# Shaping a minibinder against a putative pterin-4-alpha-carbinolamine dehydratase

The binder covers a mostly helical surface on a putative pterin-4-alpha-carbinolamine dehydratase from Betaproteobacteria. Alanines, leucines and aromatic side chains share this patch with a few polar and charged residues. All structures and binding changes here are computational predictions, unconfirmed by measurement.

Target sequence: MNPLLTQKCKPLEGGQPMGPSEIEAHLRQSDGWTLKDGAIEKTYTFRNYHETMAFVNALAWIAHAEDHHPDLLVKYSSCQVRFNTHSVGGISINDFICAAKADALLG

Starting binder, 80 residues: DSSSSELYRLVIAFAILLAFIYPNIKDEKIKEKIEKLKKEMQGIRSEEEFEEVRKELEEVLEEAGLKDRFDFILEIMSPR

A model of the two together, with the target as the first chain:
């Protein structure tokens, strides 16, 4: 089990963003996630809009529970998910916690 | 209302399970029970009916070997 799955996002006011080597270490364990334009991102693909929206709605529940919200681009059969942490001006462990939980929806 | 919220969370978790896990199930009896559950969830009109459907869902998922996966999905979707 990915150890991030048992962790909870925490407020990080005044913290420092992750450095490049820490980001890379987490990305190696996060299949399909890449760093782009100041966020980690992954595009999920589905068979139809019902599956796409089921994923989107489940992810919304996770984001609310963690109080850490992604940007989403939702199409008929895909959803691009982007996480970053504005309070540190970059990437934090919260982004990877939420990425892990998003991936866990799919098995 | 909070009962409606809980039903919605359950429905979404079940939809996730159906979309990404259930397609690998081959047992026709389990498939029939799951199709029945889908219809029952649409017809819930009371808290008593909700609890009955929840119990049936958990029993069917246990029989299918999916209960732990479903509980995990519900847990990561739980409000603080």

The binder meets the target mainly through its helices 1 and 4. Each design alters the incumbent, meaning the best binder so far.

## Design 1: R9A and R69V

Binder Arg9, in helix 1, lies against target Trp61, while Arg69, in helix 4, hydrogen-bonds to the backbone of target Ala104. Assessed against the target, the R9A and R69V variant shows a large predicted loss in affinity.

No reliable bound arrangement emerges. Alanine has little reach and a valine side chain cannot donate a hydrogen bond, so either change could be responsible. The starting binder remains the incumbent.

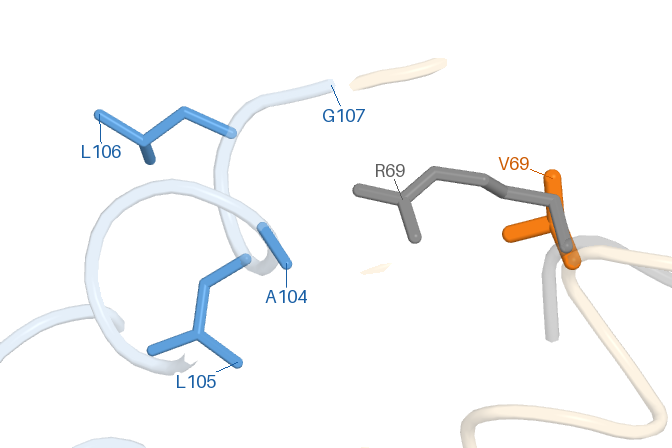
R69V laid onto the earlier pose near target Ala104 to Gly107, with the old side chain gray, the new one orange and target residues blue. Each close-up shows one of several predicted models, with close polar atoms joined by dashes; only those that persist from model to model count as bonds in the text.

## Design 2: F20Y and M77V

Binder Phe20, in helix 1, touches target Phe46, Glu51 and Leu106; Met77, in helix 4, touches target Ala58 and Trp61. After F20Y and M77V, the binder is expected to lose much of the incumbent's affinity.

Its placement becomes uncertain. The tyrosine hydroxyl may be costly to bury, or valine may be too short to replace methionine. Neither change is kept.

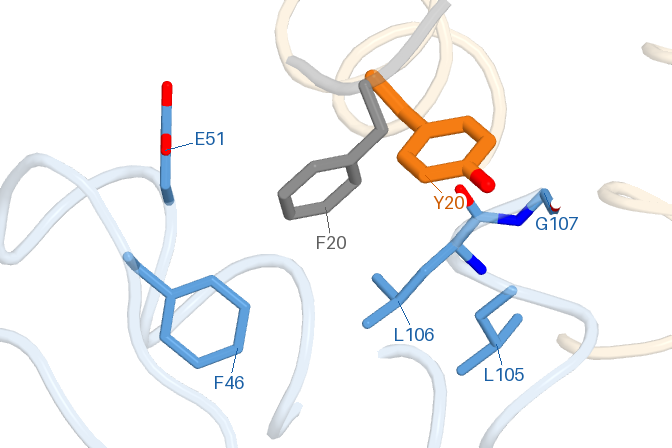
F20Y laid onto the earlier pose, near target Phe46, Glu51 and Leu106.

## Design 3: F20L

This change removes the binder ring that meets target Phe46, Glu51 and Leu106. If F20L is applied, predicted binding goes up, and the variant becomes the incumbent.

Leu20 settles against target Phe55 and Leu105, and the binder shifts. Its Ile12 leaves target Asn57 and Ala58 for Trp61, its Ala13 also reaches Trp61, and its Ile16 gains Asn57, while its Tyr8 loses a hydrogen bond to Asn57. The smaller hydrophobic side chain probably lets helix 1 seat more favorably.

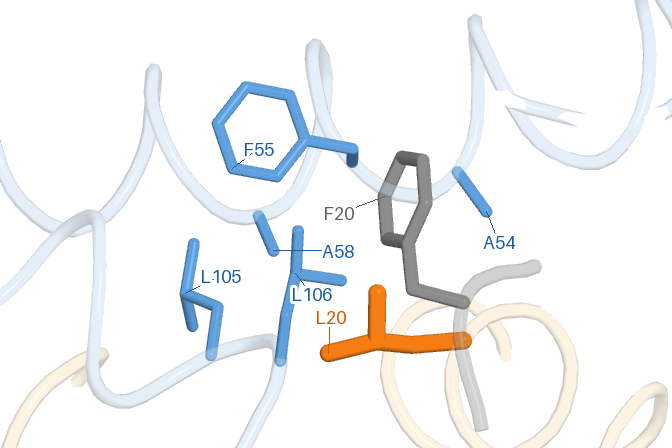
F20L with the old binder laid onto the new pose, near target Phe55, Ala58 and Leu105.

## Design 4: P23R

Binder Pro23, in helix 1, rests on target Glu51. The computed binding outcome for P23R, compared with the incumbent, is a large loss.

The variant has no dependable pose and is dropped. Arginine looks like a natural partner for glutamate, but the compact shape or backbone constraint of proline may matter more than a possible salt bridge.

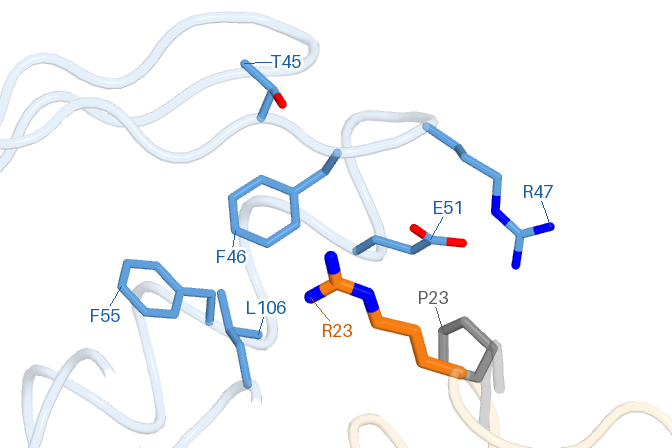
P23R laid onto the earlier pose, near target Phe46, Arg47 and Glu51.

## Design 5: S78K

Binder Ser78 sits in the loop after helix 4 and touches target Trp61. Modelled against the target, variant S78K loses a great deal of affinity.

Its bound position is unresolved, and serine stays. A long, charged side chain may be hard to accommodate beside the tryptophan, though there are no trustworthy contacts to confirm this.

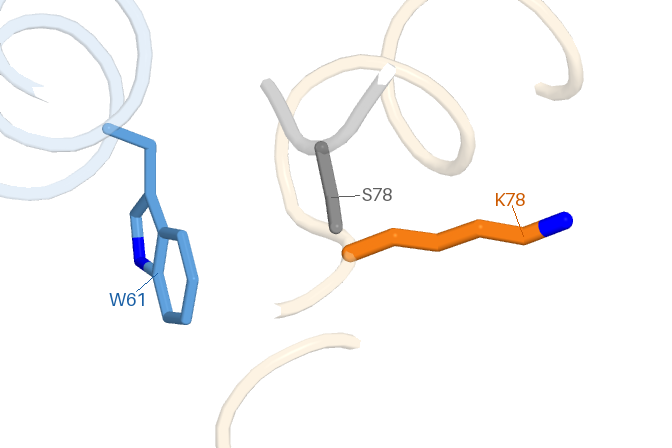
S78K beside target Trp61.

## Design 6: P23V

Valine replaces the binder proline that contacts target Glu51. After P23V, the binder is predicted to bind far more weakly than the incumbent.

No convincing complex forms, and the change is discarded. Valine is small and nonpolar, so the size and charge of arginine cannot be the whole explanation at this position. Proline's ring geometry is a likelier common factor.

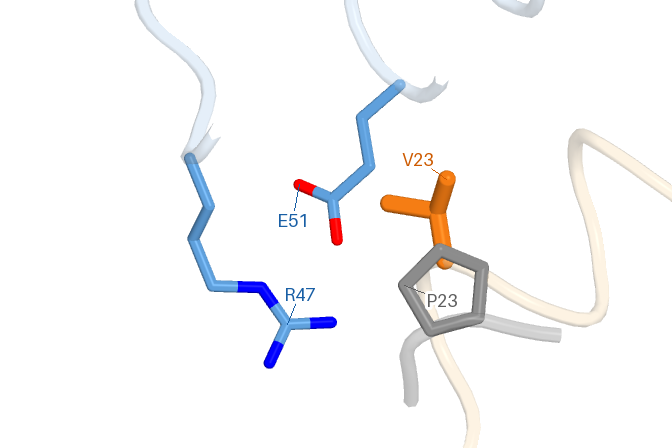
P23V beside target Arg47 and Glu51.

## Design 7: R9Y and I73L

Binder Arg9 leans on target Trp61, and Ile73, in helix 4, on target Leu105. With R9Y and I73L applied, computed binding goes sharply down.

The binder cannot be placed with confidence. A rigid ring at position 9 or different branching at position 73 might spoil the fit, but the two effects cannot be separated. The incumbent stands.

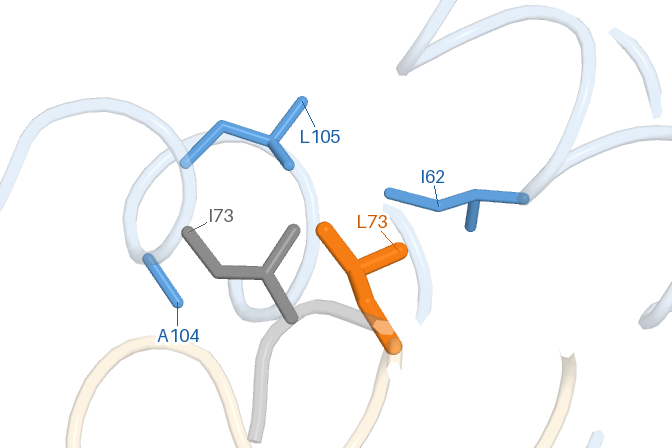
I73L among target Ile62, Ala104 and Leu105.

## Design 8: I12V

Binder Ile12, in helix 1, now contacts target Trp61. Relative to the incumbent, the predicted outcome for I12V is a large loss of binding.

The pose is ill-defined, and isoleucine is retained. Valine is one carbon smaller and less favorable in a helix, so reduced reach or a less stable helix 1 may contribute.

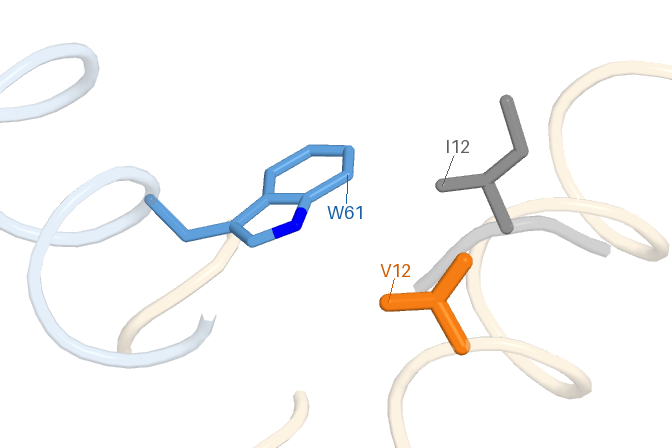
I12V beside target Trp61.

## Design 9: A13L

Binder Ala13, in helix 1, meets target Trp61 with only a methyl group for a side chain. Variant A13L, evaluated against the target, gains predicted affinity and becomes the incumbent, with F20L retained.

Leu13 still touches Trp61 and probably covers more of its broad ring. Elsewhere, binder Met77 gains a backbone hydrogen bond to Trp61 and contact with target Ile62, and binder Ile76 trades Ile62 for target Leu5. The binder's Phe72 lets go of Leu5, and its Ser78 of Trp61.

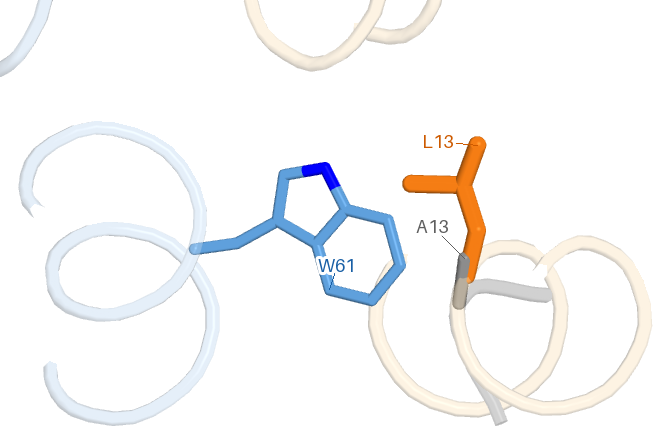
A13L beside target Trp61.

## Design 10: F72K

Binder Phe72, in helix 4, lies against target Ala104. After F72K, the binder is expected to be roughly level with the incumbent in affinity.

Lys72 makes no lasting target contact. The hydrogen bond from binder Arg69 to Ala104 also goes, as does the contact between binder Ile76 and target Leu5. These interactions seem to contribute little, but the change brings no advantage and is not kept.

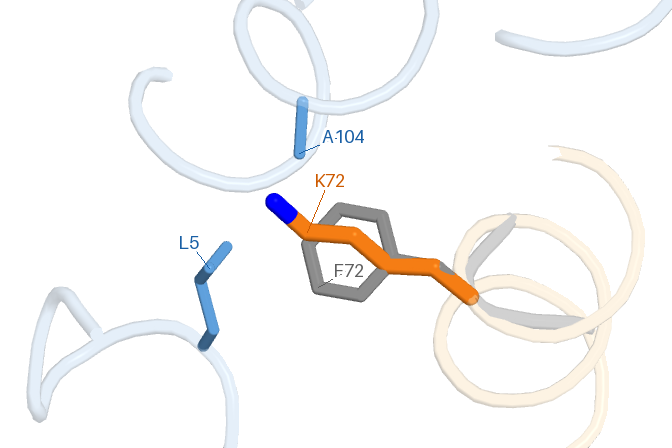
F72K near target Leu5 and Ala104.

## Design 11: P23V

Binder Pro23 still touches target Glu51 in the incumbent that carries Leu13. If P23V is applied in this setting, modelled binding falls steeply.

Again there is no credible pose. Leu13 apparently cannot make up for what proline supplies farther along the helix, and Pro23 stays.

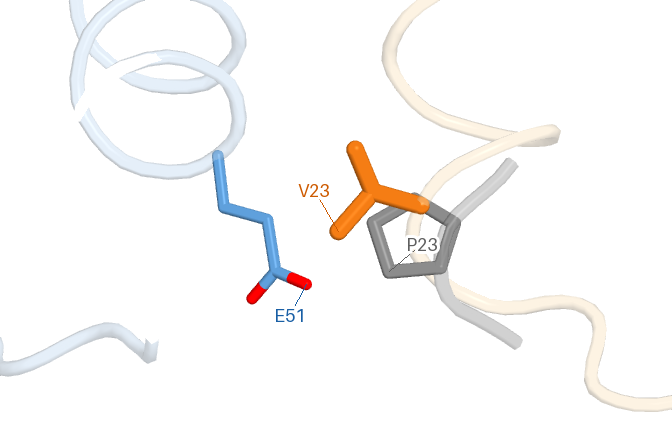
P23V laid onto the earlier pose, beside target Glu51.

## Design 12: I16R

Binder Ile16, in helix 1, sits against target Asn57, Ala58 and Trp61. The expected binding outcome for I16R, set against the incumbent, is a large loss.

The binder adopts a different pose, in which Arg16 touches target Leu105 and hydrogen-bonds to its backbone. The original, largely nonpolar site probably cannot house a long, charged side chain. The change is rejected.

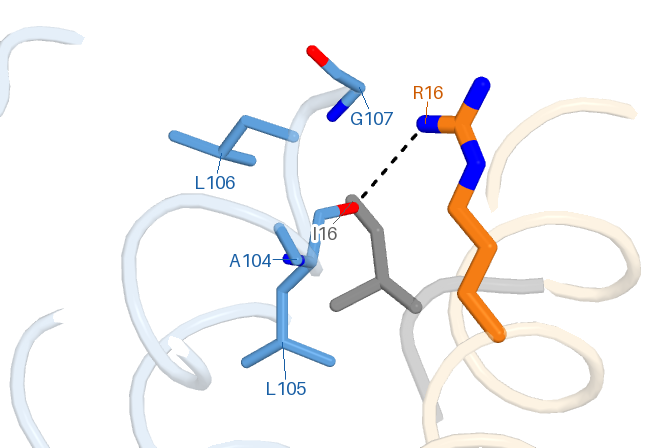
I16R with the old binder laid onto the new pose, near target Ala104 to Gly107.

## Design 13: R9K and M77I

Binder Arg9 touches target Trp61. Binder Met77 spans target Ala58, Trp61, Ile62 and Leu105, and its backbone hydrogen-bonds to Trp61. Against the target, the R9K and M77I variant shows a large computed drop in affinity.

Lys9 only grazes Trp61. Ile77 keeps Trp61, Ile62 and Leu105 but loses Ala58 and the hydrogen bond. Flexible methionine may fit where a branched residue cannot, although this pair does not isolate that effect. The incumbent is unchanged.

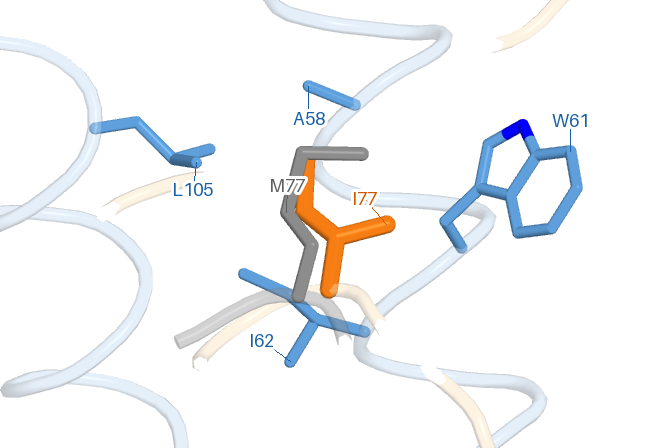
M77I among target Ala58, Trp61, Ile62 and Leu105.

## Design 14: L20G

Binder Leu20 contacts target Leu105 in the incumbent. After L20G removes that side chain, predicted affinity is far lower.

Gly20 scarcely reaches target Leu106, and the pose shifts. Binder Tyr8 and Ile12 recover their starting contacts around target Asn57, while binder Leu13 and Ile16 lose target Trp61, and Ile16 also loses Asn57. Glycine probably leaves a hydrophobic gap and loosens the helix, so Leu20 stays.

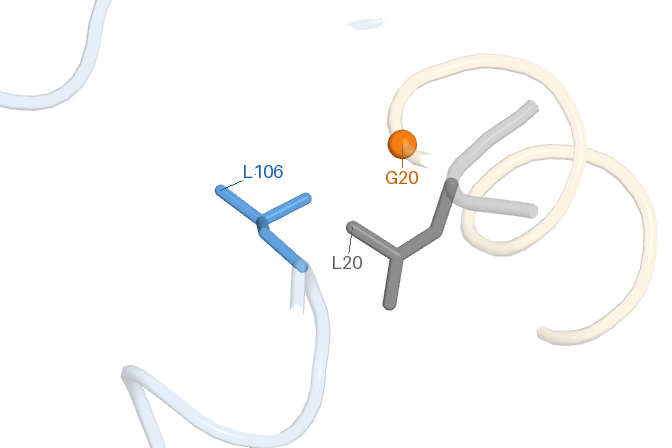
L20G with the old binder laid onto the new pose, beside target Leu106.

## Design 15: P23K

Lysine takes the place of binder Pro23, which lies against target Glu51. With P23K applied, binding is predicted to go down severely.

No clear binding mode appears, and the incumbent holds. Arginine, valine and lysine all fare badly here, which suggests a need for proline's shape that a complementary charge cannot meet.

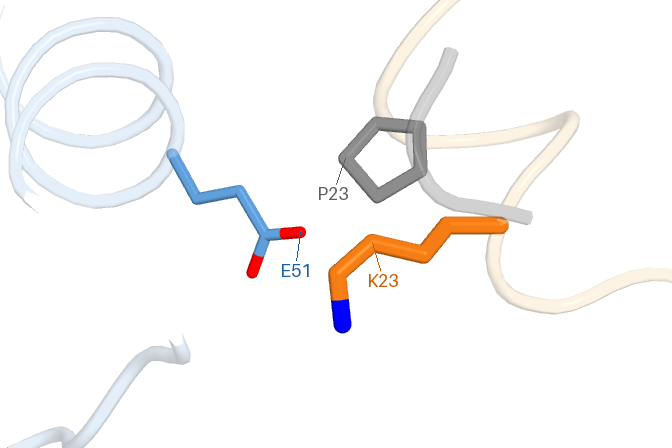
P23K beside target Glu51.

## Design 16: R69Y

Binder Arg69 hydrogen-bonds to the backbone of target Ala104 and Leu105 and touches Gly107. Compared with the incumbent, the modelled binding outcome for R69Y is a large loss.

The variant finds no reliable position and is set aside. Arginine suits the exposed carbonyls at the end of a target helix, and tyrosine probably cannot replace its positive charge and multiple hydrogen-bond donors.

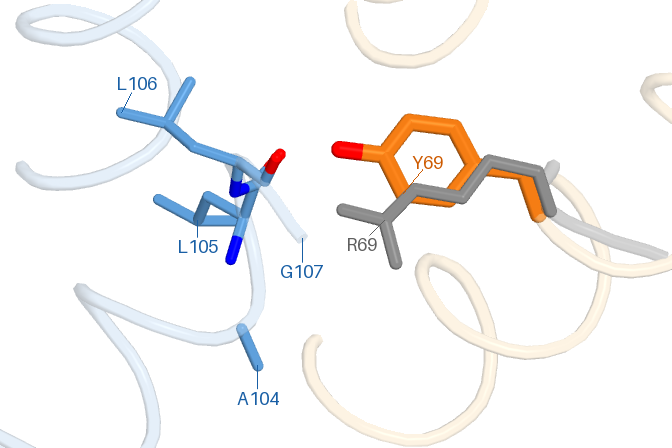
R69Y laid onto the earlier pose, near target Ala104 to Gly107.

## Design 17: R9K and I12Q

Binder Arg9 and Ile12 both lie against target Trp61. The R9K and I12Q variant, assessed against the target, gains predicted affinity and becomes the incumbent.

Lys9 and Gln12 merely brush Trp61, so the contacts do not explain the gain. Glutamine favors helices more than isoleucine or valine does, which could help, but neither change is tested alone. The result does show that Lys9 can be tolerated, casting more suspicion on M77I in design 13.

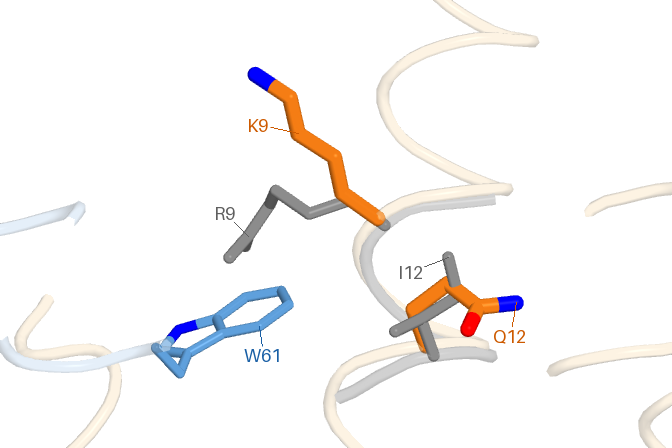
R9K and I12Q beside target Trp61.

## Design 18: L20I

Binder Leu20 now touches target Phe55 and Leu105. After L20I, the binder is expected to lose affinity relative to the incumbent.

Ile20 keeps Phe55 and gains target Ala54 and Ala58, but gives up Leu105. The two side chains are isomers, so the position of the branch probably matters for the fit. Leucine is retained.

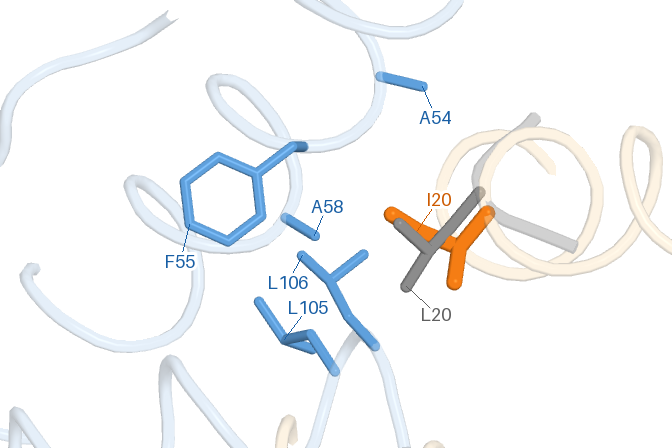
L20I among target Ala54, Phe55, Ala58 and Leu105.

## The final binder and what the target wants

Design 17 is the best overall. It carries R9K, I12Q, A13L and F20L, has a confidently modelled interface, and is predicted to bind far better than the starting binder.

Final sequence: DSSSSELYKLVQLFAILLALIYPNIKDEKIKEKIEKLKKEMQGIRSEEEFEEVRKELEEVLEEAGLKDRFDFILEIMSPR

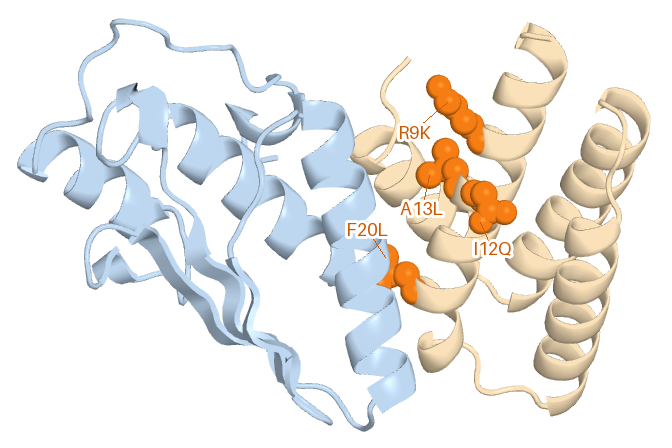
The whole final complex, with the target pale blue, the binder pale orange and side chains that differ from the start as orange spheres.

The predictions favor well-fitted aliphatic side chains over the target surface between Trp61 and Leu105. On binder helix 1, that means Leu13 on Trp61, Ile16 across Asn57, Ala58 and Trp61, and Leu20 against Phe55 and Leu105. At position 20, leucine does better than phenylalanine, isoleucine or glycine. Proline is preferred at binder position 23, beside target Glu51.

On binder helix 4, the predictions favor Arg69 for hydrogen bonding to the target backbone at Leu105. They also support keeping Ile73 on Leu105 and a flexible Met77 across Ala58, Trp61, Ile62 and Leu105, though both are changed only in pairs. Binder Ile76 contacts target Leu5 and Lys101 but is untested.

Polar side chains are accepted at binder positions 9 and 12, as lysine and glutamine together, and lysine is about neutral at 72. The predictions argue against valine at 12, arginine at 16, lysine at 78, tyrosine at 69, and trading Pro23 for a positive charge simply because a target glutamate lies nearby.